Designing a minibinder against a NERD domain-containing protein

A helical surface that mixes small nonpolar side chains with long charged ones sets a binder two tasks: it must cover the nonpolar patch closely, and it must leave the nearby charges with partners or with access to water. The site considered here, on a NERD domain-containing protein from Chloroflexota, was such a surface. Nothing was measured in a lab, and every structure and outcome below was a computational prediction.

The target sequence: MAGVAVAPGPFKRGNETALTYDLKMVAWEWLYREADCRVIGLEVKLEGPGGRIVDLAAVGPQNTFYIIEVKSSRSDFSRDDHTAGDLSDLQGTEGRVTGRTDLAKETLRQAVDYAKQTSPEAWREVPAFKQALADYRRVSGKEEAFRNRVATYSTKFHDPKFMGIADFHYLIAPKGVVTRSSLPSQWGLLDENSDVSLPAPKKEARKNTGIVSNFLRAIARSNTTSMMRSQGMSFSRGDGGMVR

The starting binder: GEEEEERKAVEKAVSALFAEASEFISELEDDDDDDDDEEDEKRLQALFPQIHLAFLAAFSSPASPLEKLRPFQEVYLEVMRELREIRERKRRRR

The binder met the target with two helices. Helix 1 supplied mostly polar contacts, reaching the target's Q131, D135, R138 and K142. Helix 2 laid F48, H52, F55, L56 and F59 along a strip that included the target's L103, T107, Y114 and A128. Each mutant was made by editing the binder of the best design so far and was compared with that design.

The first mutant carried S26→W and E29→D, both in helix 1. S26 had grazed the target's R138 and K142, while E29 formed a salt bridge with target R100. Predicted affinity fell sharply. D29 kept the bridge, and W26 lay against target R138, V139 and K142 and hydrogen-bonded to D135, but the binder's S22 lost its bond to R138. The bulky indole may have disturbed a polar network worth more than its own contacts.

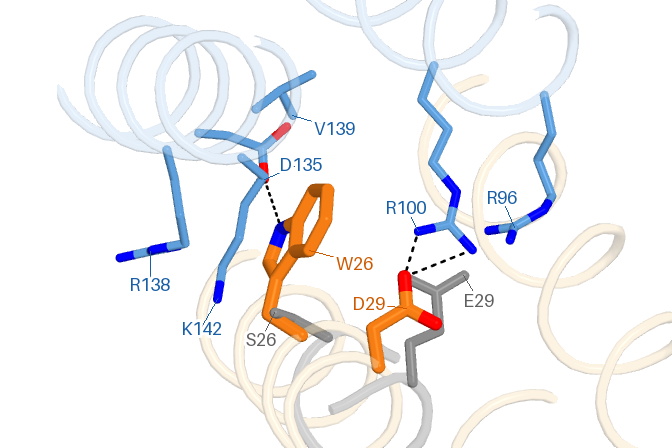
S26→W and E29→D near target R100, D135, R138 and K142, with old side chains gray, new ones orange and target residues blue. Here and below, any dashes link polar atoms that lie close in one sampled model; only those that persist from model to model count as bonds in the text.

Next, S26→G was paired with F59→L in helix 2, where the phenylalanine had rested on the target's Y114 and A128. Computed binding went far down, and no reliable bound arrangement emerged. Glycine tends to destabilize helices, which offered one possible cause, but the two edits could not be separated.

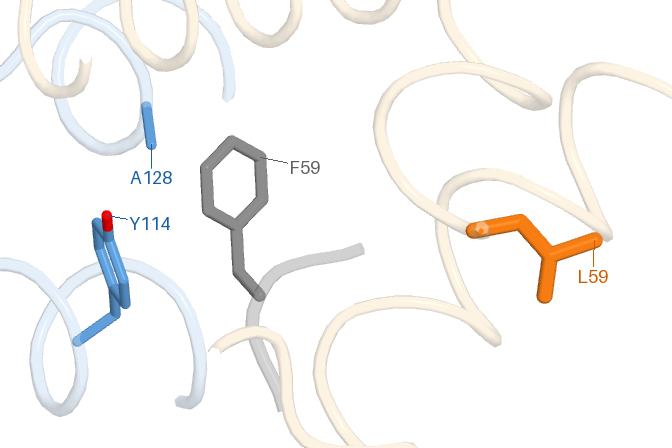
F59→L, overlaid on the earlier design's pose, beside target Y114 and A128.

S22→Q and H52→K changed two partners of the target's D135. From helix 1, S22 had hydrogen-bonded to target D135 and R138. From helix 2, H52 had bonded to target T107 and D135 while lying against L103 and A104. The predicted loss was large, and the binder could not be placed with confidence. Longer, more flexible side chains probably failed to reproduce these closely spaced bonds, even though lysine's charge complemented the aspartate.

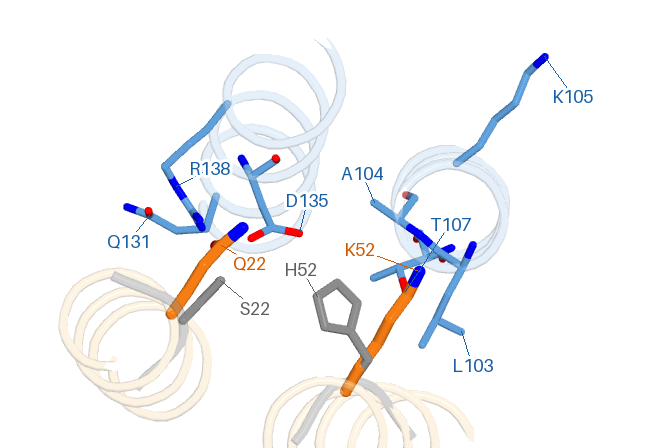
H52→K and S22→Q on the earlier design's pose, with target L103, T107, D135 and R138.

Another mutant combined H52→S with R7→T, which replaced a helix 1 arginine that only brushed the target's Y114 and T118. It came out far behind in the prediction, again without a dependable pose. Since R7 had made so little contact, the histidine was the likelier loss: serine has neither the ring's reach nor its surface.

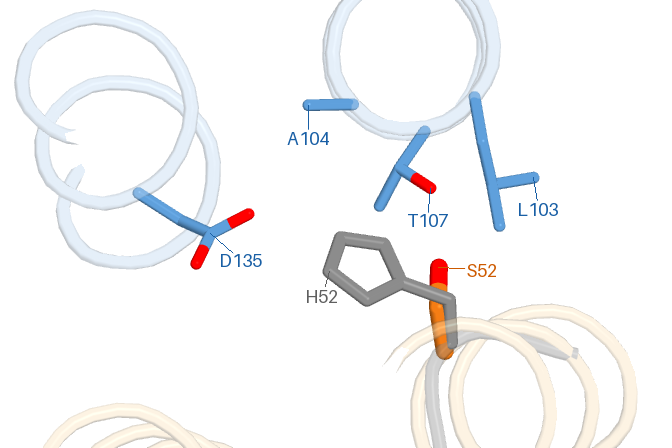
H52→S on the earlier design's pose, with target L103, A104, T107 and D135.

E29→D returned alongside L44→M in helix 2. E29 had paired with the target's R100, which L44 touched only lightly. Predicted affinity held about level. D29 preserved the salt bridge, M44 stayed at the margin, and the binder's E11 gained a hydrogen bond to target Y114. The shorter acid thus seemed acceptable, pointing to tryptophan as the trouble in the first mutant.

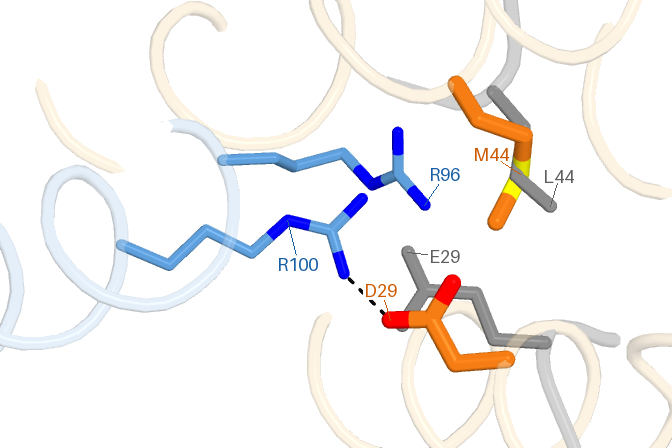
E29→D and L44→M near target R96 and R100.

F48→L and L56→V made two helix 2 side chains smaller. F48 had covered the target's R100, L103 and V139, and L56 had sat against its T107 and Q110. Computed binding dropped steeply. With no trustworthy pose to inspect, thinner nonpolar packing was only a plausible explanation, and either position could have been responsible.

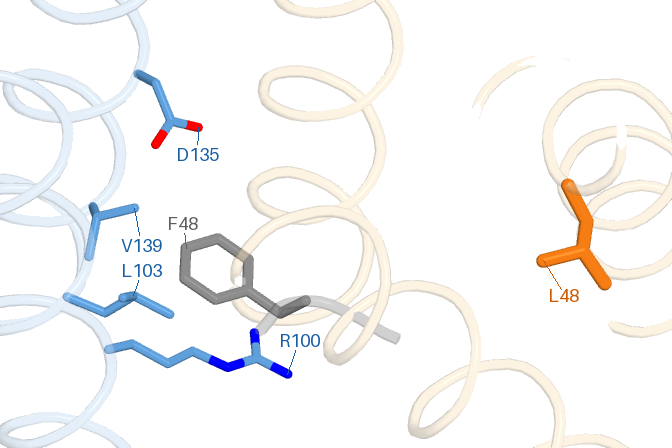
F48→L on the earlier design's pose, among target R100, L103, D135 and V139.

E41→A and A58→F altered two helix 2 residues that had no consistent contact with the target. This mutant came out ahead in the prediction and became the best design so far, so both edits were carried forward. Neither new residue made steady contact either, but the binder's E11 now reached target A128 and bonded to its backbone, and F59 met target Q110. Alanine's preference for helices, or altered packing within the binder, might have adjusted the fit, though the contacts did not reveal how.

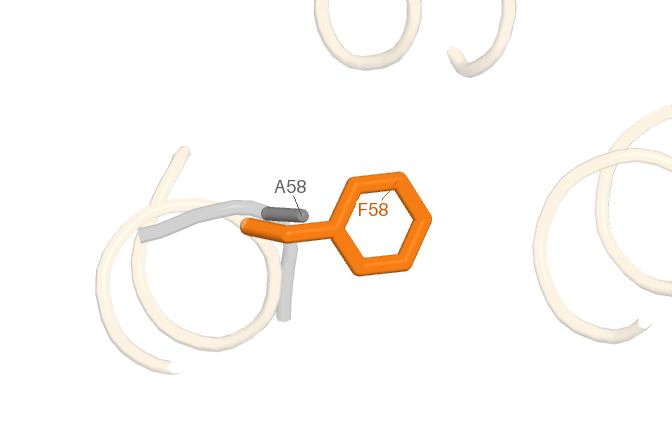
A58→F, with no target residue near enough to be drawn.

On this background came E23→S and F48→A. E23 in helix 1 had formed a salt bridge with target R138, and F48 had lain across target R100, L103 and V139. There was little change in computed binding. S23 scarcely reached R138, A48 kept only R100, and the binder lost the bonds from H52 to target D135 and from E11 to target A128. Its P49 settled against target L103, perhaps compensating, but the contacts did not really explain such tolerance. The edits were not kept.

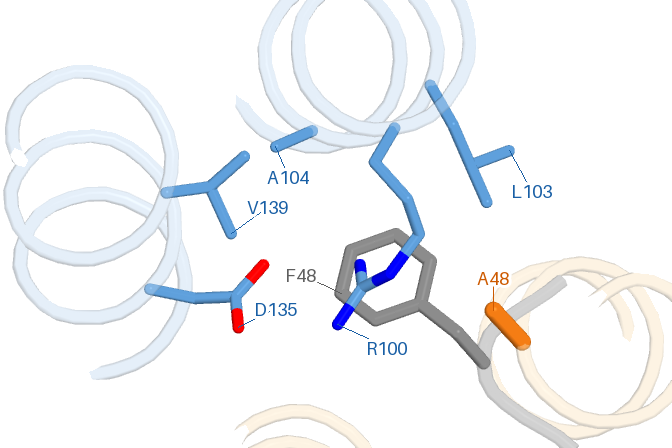
F48→A with target R100, L103, D135 and V139.

E11→D and E23→K both lay in helix 1. E11 had hydrogen-bonded to the target's Y114 and A128 backbone, and E23 had paired with target R138. The result was a large predicted loss. The binder adopted a different pose, in which D11 just grazed Y114 and K23 had no stable partner. Aspartate may have been too short to span both partners, and lysine may have been repelled by the arginine.

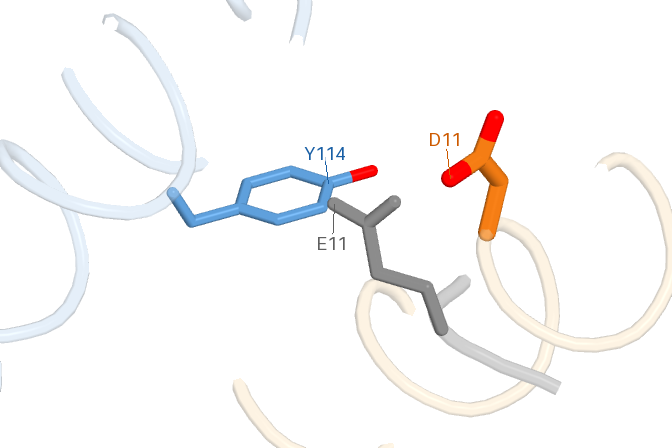
E11→D beside target Y114, with the old binder overlaid on the new pose.

S26→W was then tried with F59→Y. In the best design so far, S26 hydrogen-bonded to target K142, and F59 contacted target Q110, A111, Y114 and A128. Predicted affinity fell a long way. W26 made the same contacts as before, Y59 retained only Y114 and A128, and the binder's E11 let go of A128. Two heavy losses with tryptophan suggested that position 26 suited bulk poorly, although the tyrosine hydroxyl could also have contributed.

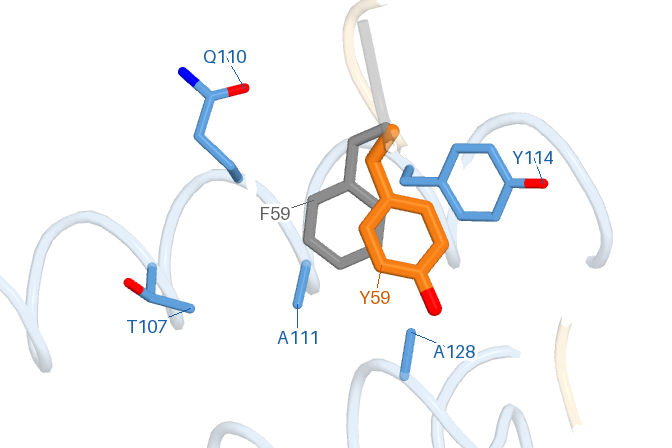
F59→Y among target Q110, A111, Y114 and A128.

E23→V and E29→L exchanged two acids for nonpolar residues. E23 had bridged to the target's R138, and E29 to its R100 and K142. The mutant finished roughly even in the prediction and was not adopted. V23 hardly met R138, while L29 leaned on R100. These salt bridges were probably worth little, as is common where water competes for the charges, and packing against arginine may have made up some of the difference.

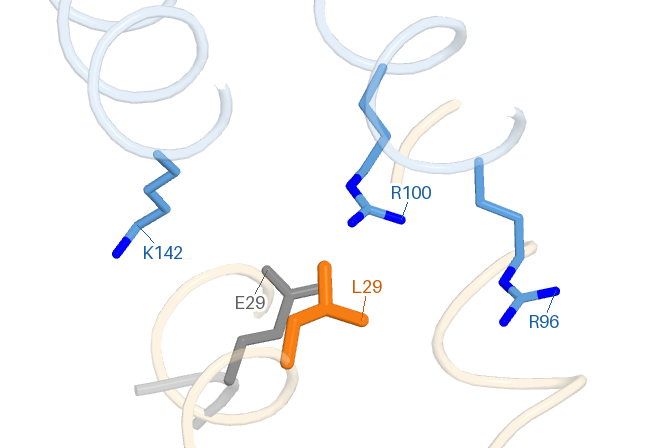
E29→L near target R96, R100 and K142.

S22→N and F48→L revisited the serine that bonded to target D135 and R138 and the ring that covered target R100, L103 and V139. Computed binding went down markedly. N22 made neither hydrogen bond, and L48 no longer reached V139. Because even alanine had been tolerated at position 48 in another pairing, suspicion fell on position 22, where a small hydroxyl seemed to fit better than either amide.

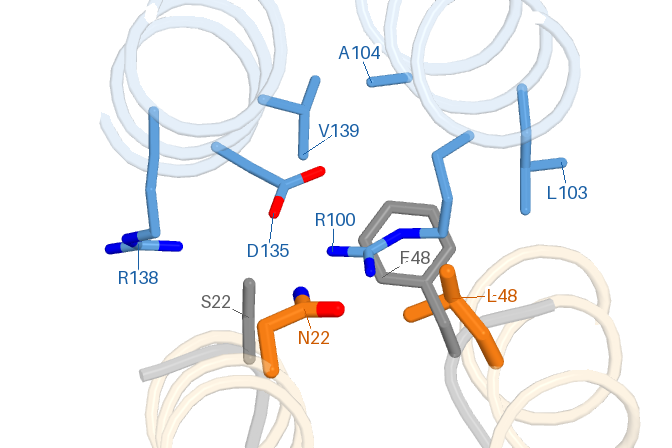
F48→L and S22→N with target R100, L103, D135, R138 and V139.

With E11→L and L56→F, the edits replaced the glutamate that linked target Y114 and A128 and the leucine lying on target T107 and Q110. Predicted affinity fell. L11 still touched Y114, but its side chain could form no hydrogen bonds, and F56 contacted only Q110. Lost polar anchoring, a poorly fitting ring, or both could have accounted for this.

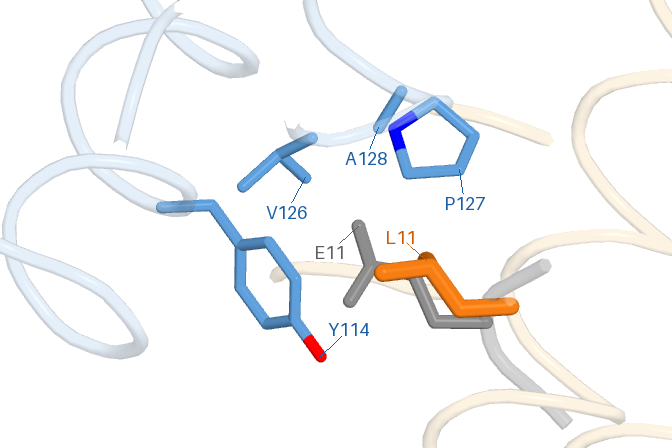
E11→L near target Y114, V126, P127 and A128.

The same two residues, with the same original contacts, were then changed by E11→Y and L56→A. Here the predicted loss was severe. Y11 rested on target Y114 without hydrogen bonding, and A56 fell almost out of reach of target T107 and Q110. The binder's H52 also lost its bond to T107. Leucine may have helped seat this stretch of helix 2, although its effect was not isolated.

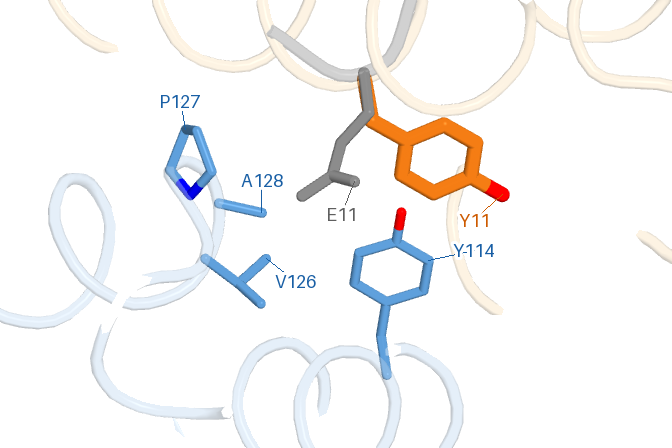
E11→Y near target Y114, V126, P127 and A128.

P49→I and F59→L both lay in helix 2. P49 had only skimmed target L103, whereas F59 had contacted target Q110, A111, Y114 and A128. Computed binding went up, and both edits were kept. I49 packed against L103, and L59 held all of the ring's partners except A128. The binder's E38 gained a salt bridge to target R96, and its Q45 a hydrogen bond to target R100. Replacing proline plausibly made the helix more regular while adding nonpolar surface, but neither edit could take sole credit. The presence of L59 here also suggested that glycine had caused the loss in the second mutant.

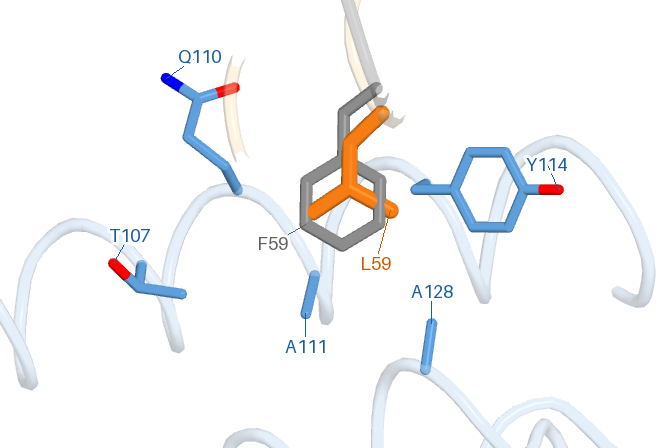
F59→L among target Q110, A111, Y114 and A128.

F18→L and F55→M removed an aromatic ring from each helix. F18 had lain against the target's Q131 and D135, and F55 against its T107 and A128. This mutant came out behind in the prediction. L18 kept only Q131, while M55 retained both partners. The broad, rigid rings probably covered this surface better than a smaller leucine or a flexible methionine.

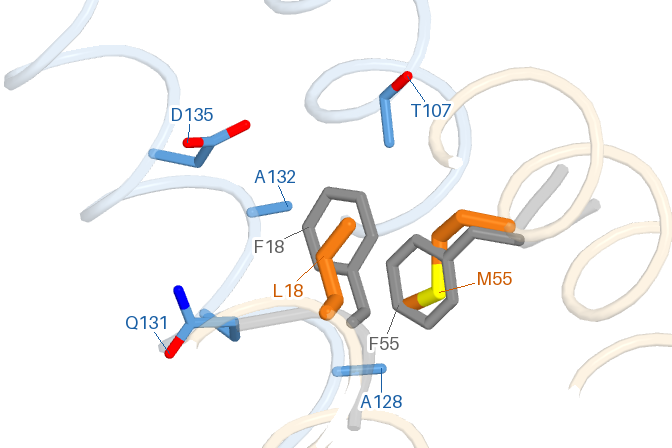
F55→M and F18→L with target T107, A128, Q131 and D135.

The best design overall carried E41→A, P49→I, A58→F and F59→L, and its predicted binding was far better than that of the starting binder.

Its sequence: GEEEEERKAVEKAVSALFAEASEFISELEDDDDDDDDEEDAKRLQALFIQIHLAFLAFLSSPASPLEKLRPFQEVYLEVMRELREIRERKRRRR

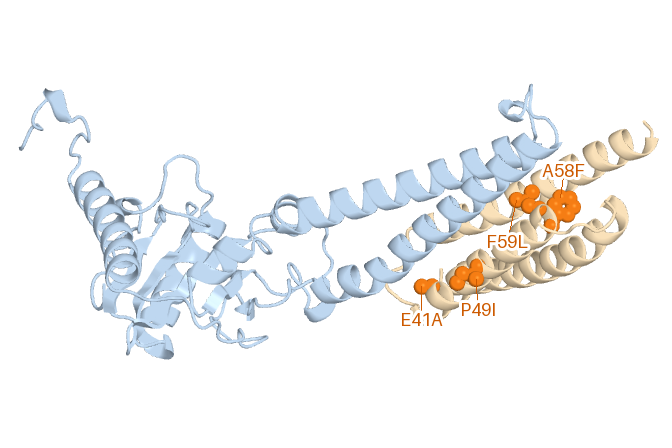
The whole final complex, with the target pale blue, the binder pale orange and side chains that differ from the start as orange spheres.

Taken together, the predictions favored a closely fitted polar center, with binder S22 and H52 engaging target D135 and its neighbors R138 and T107. They also favored a glutamate at binder position 11, long enough to link target Y114 with the A128 backbone. Around these, the preferred binder had phenylalanines at 18 and 55, leucines at 56 and 59, and isoleucine at 49 against target L103, with A41 and F58 away from direct contact. Because the edits came in pairs, each individual preference remained an inference.

The binder's acids at 23 and 29 and its ring at 48 appeared more replaceable. The changes to avoid, as far as the predictions showed, were tryptophan or glycine at 26, amides at 22, substitutions at 11, 52 or 56, and possibly a positive charge facing target R138.